Designing an antibody Fv against a bacterial polymer-forming cytoskeletal protein

The target was a bacterial polymer-forming cytoskeletal protein: MAEFKLDGRMKVKTLKENFKNSFGATLRVYKSITCKGAFADENATLASIRAEGTKGGELVVKGNIKVGNFENKIAELYGIGVQVANADNSALADNDITISAAGK

The starting Fv, numbered sequentially along each chain, was: VH: QVQLVQSGAEVKKPGASVKVSCKASGYTFTRTVMHWVRQAPGQGLEWMGYIDPSDGEAKYNEKFKGKATMTSDTSASTAYMELSSLRSDDTAVYYCAREKGRRGTGLAYWGQGTTVTVSS VL: DIVMTQSPSTLSASVGDRVTITCKASQSVLNLLAWYQQKPGKAPKLLISDATKLQSGVPSRFSGSGSGTEFTLTISSLQPDDFATYFCQQNDPLSSTFGQGTKLEIK

Predicted starting complex, target first:
């Protein structure tokens, strides 16, 4: 089962690459927790874009986590918005499928 | 349980301004943007823009730049839209509306609408 | 800006008919498309989100299809309660655009 670990030192670009390489799905990363407006700077670290009042920290991203749960966990830890899209970035993945399934 | 309650109808003269409020309840106000949509009499829906209460940034339909100013007060869970330099063709119903969630879905929750009438 | 072109502008049909309404986007909007029903004097009601997801309390005769640039709302067997104006809306993270609307008149 594919997985990877993230923490605050990881750049947004690296997070997106690891997500794609591990699961085949596309990760959309926004500055705002609302998932509206600009995408986060790809060269910024997760710590540097973390919202005030959030913990940050480490997360092991496993392929069997549901899309909705993963997106909520990132919002909880970092206060930023993420969306999981399918492999060719043509549609957002359903909340109730796993991130591994979103990539197929 | 999500509710959006808008301020009451307004009658204004040309050149005046109006500020419409939209008080939100039943959810965490800063987790979603608040959209503003207008509908002139007998016309379709027109997206005006949104306010993102998480960072205070607004995004406007280019048509309404300079006409509309969108703000929010997170302590009051209230979004505002101010229209300046009113003209008769600003007469419309103005809605606040919110998406179902952050996943780019449609506007699931609507305020009741605020009628703004601009007449001499 | 993304332009949403809705067709037809007006549609006349009989109870029991299958009707379709089409929206075309000037560029891809993924599946970030919604459909609304609006009756006179009322706020719009969300019928379909994410191009295909039927909202709670919306009758199953309504369905949505499409992705990218072309989308369809279908009513499989028209009922008297379906007399209304229908709008599509793209919901890109940077902007939103409504189609001009389709008035559905029941013969």

All structures and outcomes here were computed, and none was measured.

Step 1, heavy-chain V33L + G104S, ranked far lower than the starting design, which remained the parent. In CDR-H1, V33 had packed against target T34 and K36, while G104 in CDR-H3 had made no stable contact. The variant could not be placed reliably on the target. Both side chains grew, so crowding was plausible, but neither change was tested alone.

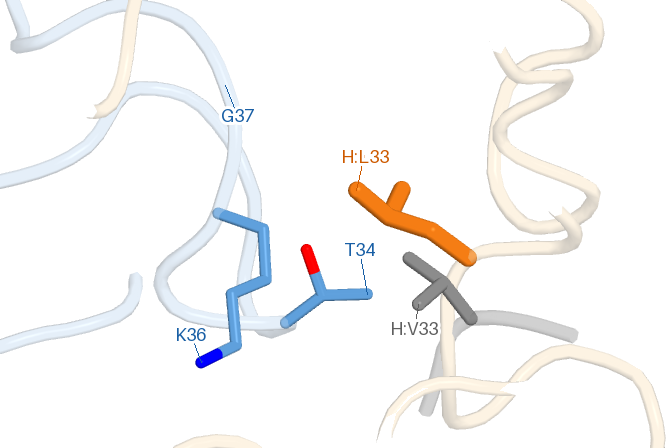
Heavy-chain V33L near target T34, K36 and G37, with the old side chain gray, the new one orange and target residues blue. Throughout, dashed lines are the polar contacts of just the one model drawn; the text goes by what most predictions agree on, which may be fewer bonds.

Step 2, heavy-chain Y50A + light-chain N31I, was expected to reduce affinity sharply. Y50 in CDR-H2 had lain against target K36 and hydrogen-bonded to the G37 backbone. N31 in CDR-L1 had touched target A91 and bonded to the L92 backbone. Neither new side chain could form such bonds, and no dependable binding model emerged, though their separate effects remained unknown.

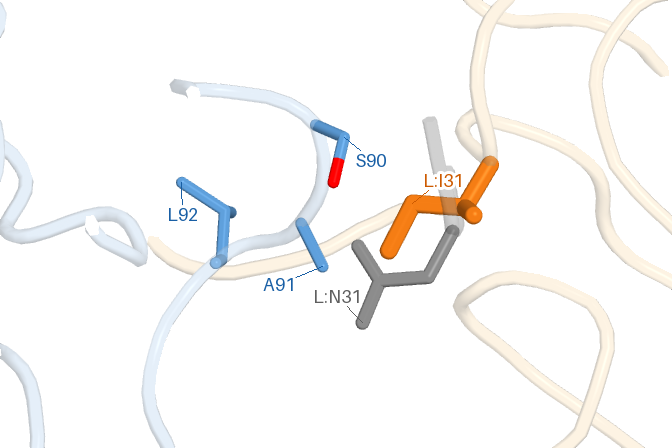
Light-chain N31I beside target S90, A91 and L92.

In step 3, light-chain N91E ranked about level with the parent and was not kept. This CDR-L3 residue went from grazing target K36 to forming a salt bridge with it, and heavy-chain R102 gained a hydrogen bond to the target I33 backbone. The cost of stripping water from a carboxylate may have offset these gains.

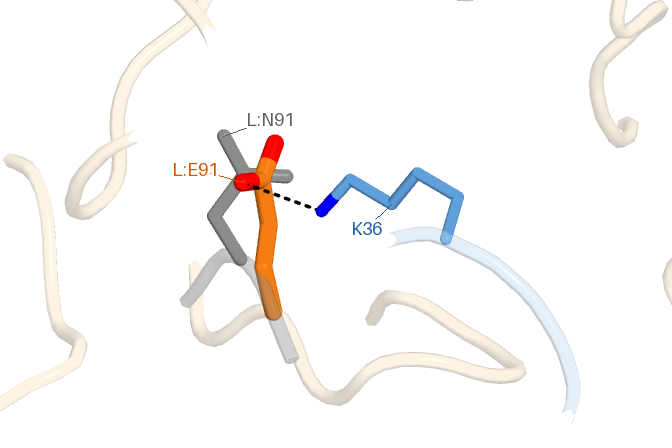
Light-chain N91E with target K36.

Step 4, heavy-chain R102Q, ranked far lower. From CDR-H3, arginine had packed against target T34 and C35 and hydrogen-bonded to N72, while its backbone bonded to Q83. With glutamine, the binding arrangement became uncertain. The shorter, neutral side chain probably could not span the same surface.

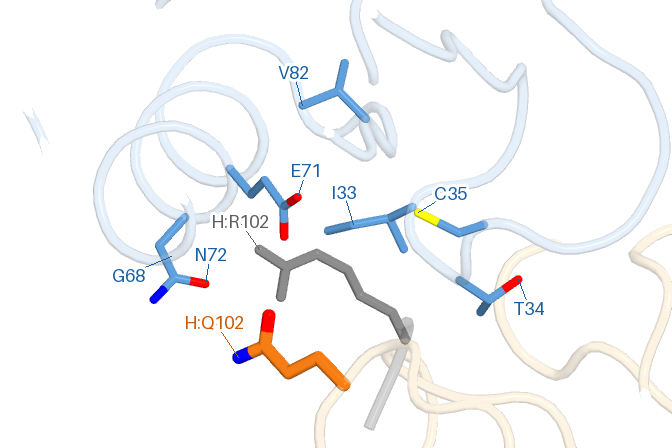
Heavy-chain R102Q laid onto the parent's pose, near target T34, C35, E71 and N72.

Step 5, light-chain L30E, was expected to enhance affinity greatly and gave the new parent. Leucine in CDR-L1 had simply rested against target S90. Glutamate kept that contact and added a salt bridge to target R28, the likely source of the gain. Light-chain D92 also gained a backbone hydrogen bond to target K36, and light-chain P93 packed against that lysine.

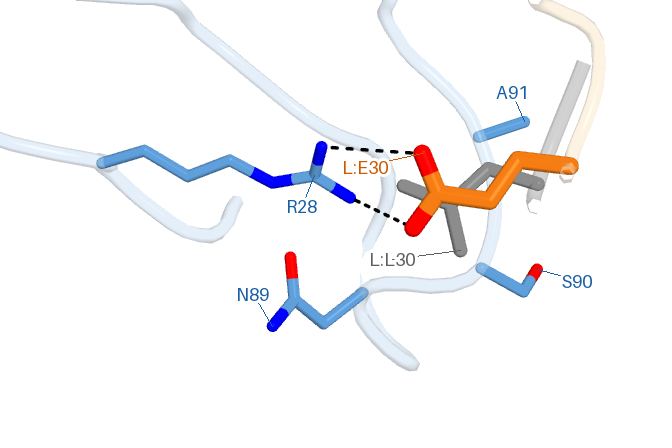
Light-chain L30E among target R28, N89, S90 and A91.

With heavy-chain S54R, step 6 ranked lower and was dropped. The CDR-H2 serine had hydrogen-bonded to target S32, whereas arginine only brushed target S32, A51 and E52. Light-chain E30 gained contact with target A91, but a bulky cation without a firm partner apparently cost more.

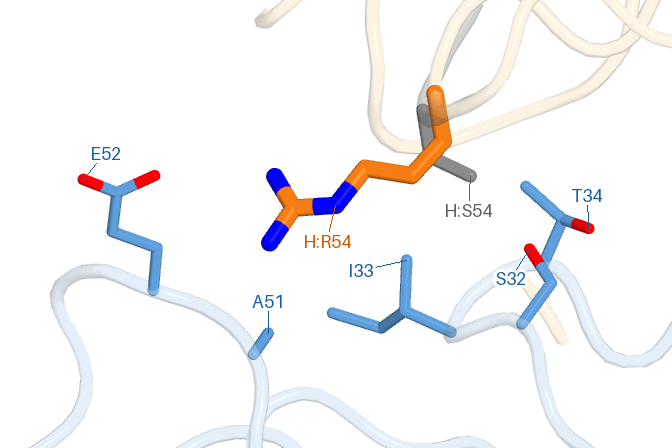
Heavy-chain S54R near target S32, A51 and E52.

Step 7, light-chain L94E, ranked far below the parent. In CDR-L3, packing against target G37 gave way to a hydrogen bond with its backbone, and the antibody shifted. Heavy-chain D52 gained a salt bridge to target K36, but heavy-chain V33, Y50 and D52 lost contacts with target K36, G37 and S32, respectively. That disruption probably outweighed the new interactions.

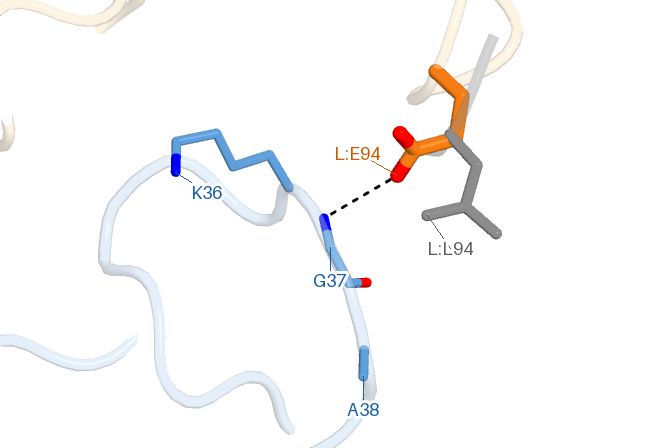
Light-chain L94E beside target K36, G37 and A38.

In step 8, light-chain K53R was expected to reduce affinity substantially. The CDR-L2 lysine had formed salt bridges with target D94 and D96. Arginine preserved the charge yet yielded no trustworthy placement, suggesting that the size and shape of the charged group mattered too.

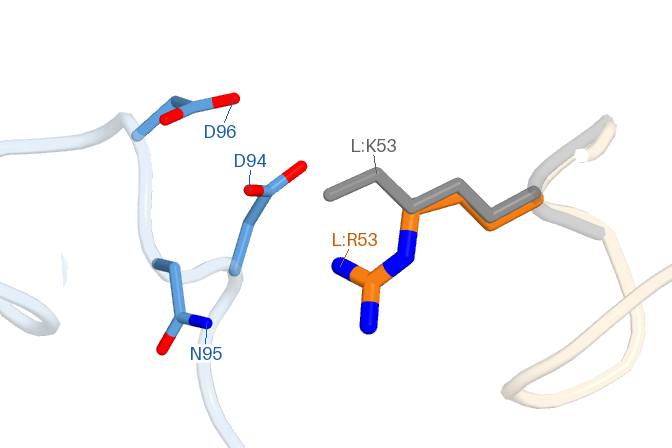
Light-chain K53R laid onto the parent's pose, with target D94, N95 and D96.

Step 9, heavy-chain E99Y, ranked much lower. Glutamate in CDR-H3 had formed a salt bridge with target K36, while tyrosine found no lasting contact. Heavy-chain D52 and D55 paired with the lysine instead, and heavy-chain V33, Y50 and S54 lost contacts. E99 thus seemed to hold target K36 in a position that suited the surrounding interface.

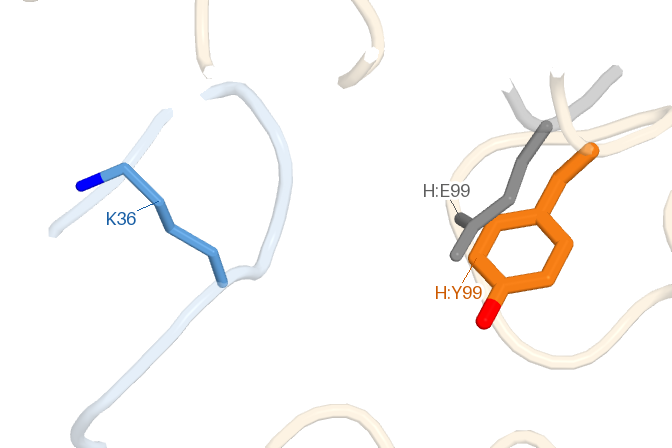
Heavy-chain E99Y with target K36.

Step 10, heavy-chain D55N, ranked higher and was carried forward. Both residues at this CDR-H2 position barely reached target S32, so the contacts did not explain the gain. Removing a negative charge near heavy-chain D52 may have helped.

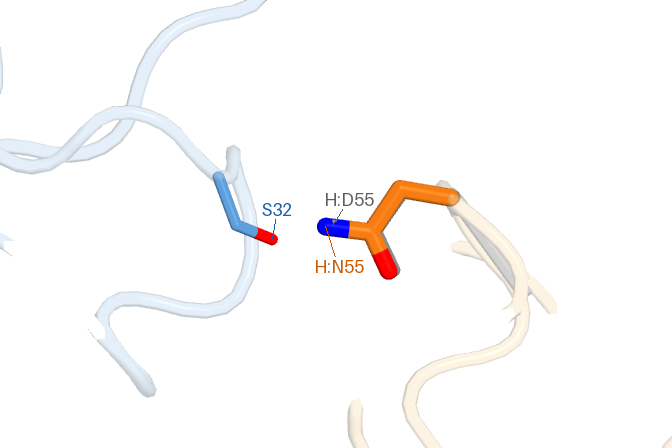
Heavy-chain D55N beside target S32.

Light-chain D92T, in step 11, left predicted affinity essentially unchanged and was not adopted. This CDR-L3 position bonded to target K36 through its backbone, which threonine could also do. Light-chain P93 lost its packing against that lysine without evident cost.

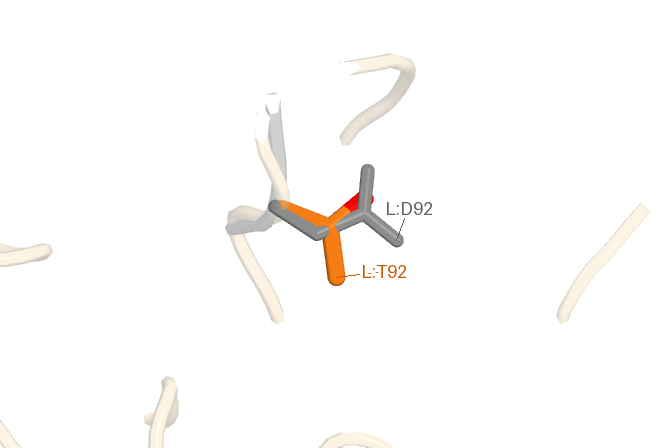
Light-chain D92T, with no target residue close enough to draw.

Step 12, light-chain E30L, ranked far lower. Restoring leucine preserved contact with target S90 but removed the R28 salt bridge and the A91 packing, and light-chain P93 lost contact with target K36. This reversal of step 5 supported the inference that the charge pair mattered.

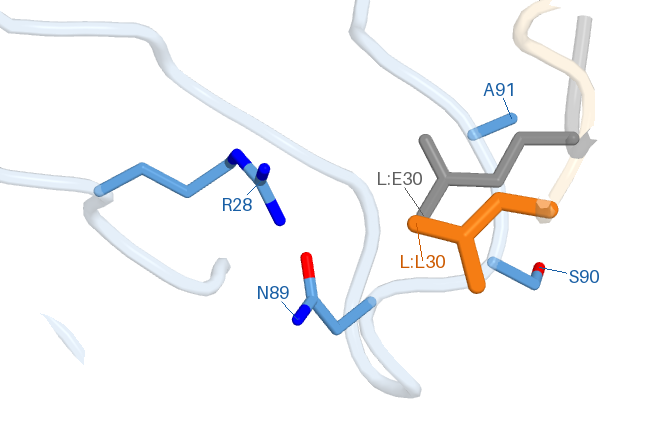
Light-chain E30L among target R28, N89, S90 and A91.

Step 13, light-chain E30Y, was expected to reduce affinity greatly. Tyrosine lay against target N89 and S90, but the bridge to R28 disappeared, as did the contact between light-chain P93 and target K36. Aromatic packing, like aliphatic packing, seemed a poor substitute for a negative charge here.

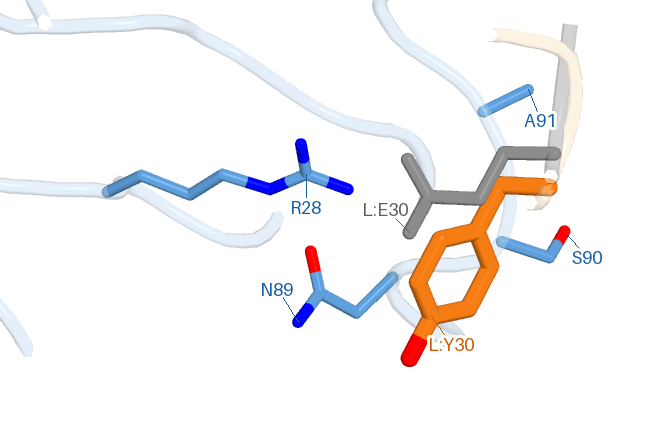
Light-chain E30Y near target R28, N89, S90 and A91.

In step 14, heavy-chain H35E ranked far lower. The CDR-H1 histidine had scarcely touched target K36, and glutamate formed a salt bridge with it. However, heavy-chain R31 lost its packing against target I33, and light-chain D92 lost its backbone bond to target K36. Another acid near heavy-chain E99 may have disturbed a site where the lysine already had a partner.

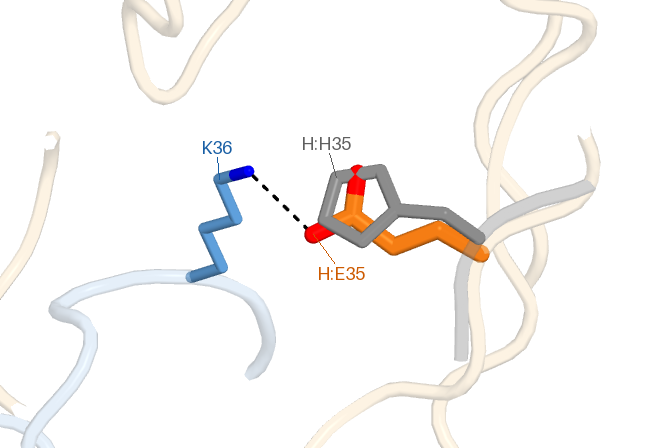
Heavy-chain H35E with target K36, the parent laid onto the new pose.

Step 15, light-chain D92N + P93H, was expected to enhance affinity, and both CDR-L3 changes were kept. N92 retained the backbone bond to target K36. Like proline, H93 packed against target Y30 and bonded backbone to backbone with G37. It also traded packing on target K36 for F39 and added a side-chain hydrogen bond to the G37 backbone. A polar aromatic ring plausibly suited this patch, but neither change was isolated, so the credit belonged to the pair.

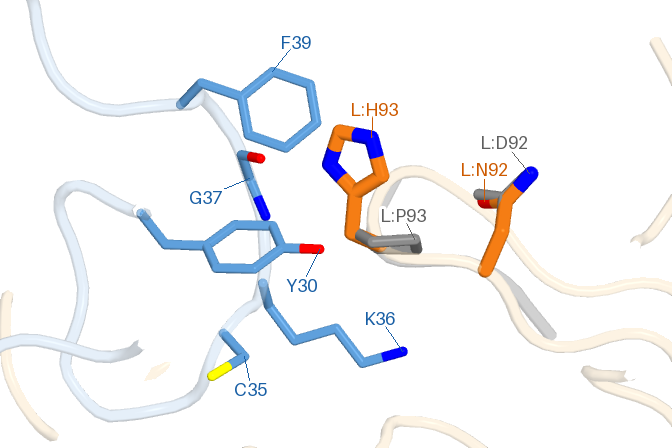
Light-chain D92N + P93H near target Y30, K36, G37 and F39.

Step 16, heavy-chain S54A, ranked about the same, and the parent stayed. Alanine gave up the hydrogen bond to target S32 and only skimmed S32, I33 and T34, while heavy-chain R103 lost contact with target L92. The serine's bond therefore looked dispensable, pointing to bulk or charge as the problem in step 6.

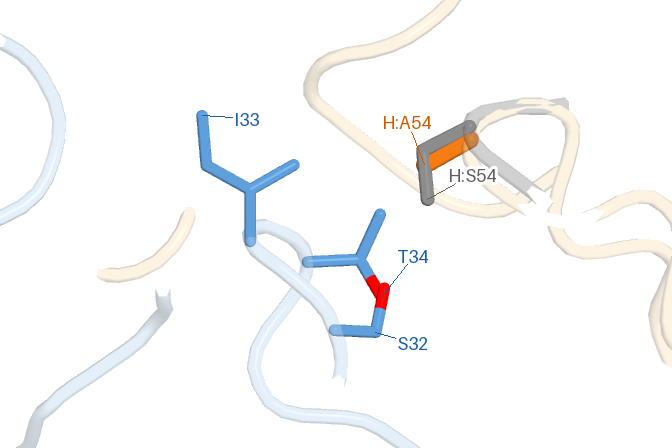
Heavy-chain S54A beside target S32, I33 and T34.

The best design came from step 15 and carried heavy-chain D55N with light-chain L30E + D92N + P93H. It ranked far higher than the start and had a confidently predicted interface.

Its sequence was: VH: QVQLVQSGAEVKKPGASVKVSCKASGYTFTRTVMHWVRQAPGQGLEWMGYIDPSNGEAKYNEKFKGKATMTSDTSASTAYMELSSLRSDDTAVYYCAREKGRRGTGLAYWGQGTTVTVSS VL: DIVMTQSPSTLSASVGDRVTITCKASQSVENLLAWYQQKPGKAPKLLISDATKLQSGVPSRFSGSGSGTEFTLTISSLQPDDFATYFCQQNNHLSSTFGQGTKLEIK

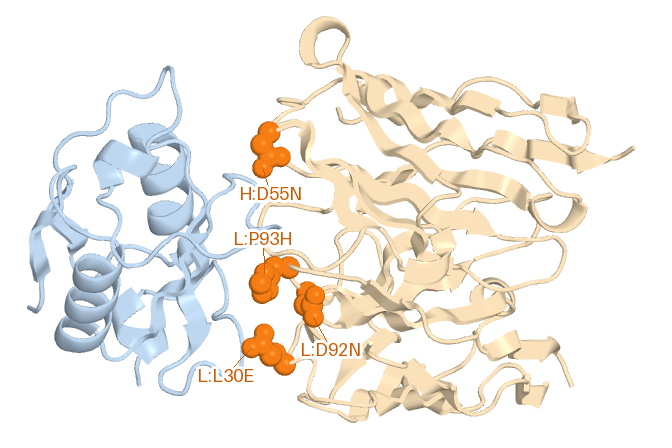
The final complex, with the target pale blue, the binder pale orange and side chains that differ from the start as orange spheres.

Overall, the predictions favored a binder that enclosed the target loop around K36 and G37. Heavy-chain E99 supplied the countercharge, heavy-chain V33 and Y50 provided compact and aromatic packing, and light-chain L94 gave a nonpolar contact. Heavy-chain D52 bonded to target S32 and T34, while the long heavy-chain R102 lay along target I33 to C35. Around this core, the favored design matched charges: light-chain E30 with target R28, the clearest gain, light-chain K53 with target D94 and D96, and heavy-chain R103, never varied, with target E71. The predictions also preferred a small residue at heavy-chain 54, neutral asparagine at heavy-chain 55, and light-chain N92 and H93 together, with the ring against target Y30 and F39.

They disfavored losing the acid at light-chain 30 or heavy-chain 99, shortening heavy-chain R102 to glutamine, and placing arginine at light-chain 53 or heavy-chain 54. Extra glutamates around target K36 and G37 brought no predicted benefit at light-chain 91 and large penalties at heavy-chain 35 and light-chain 94. An added salt bridge was favored only where it reached an unpaired target charge and left the neighboring contacts intact.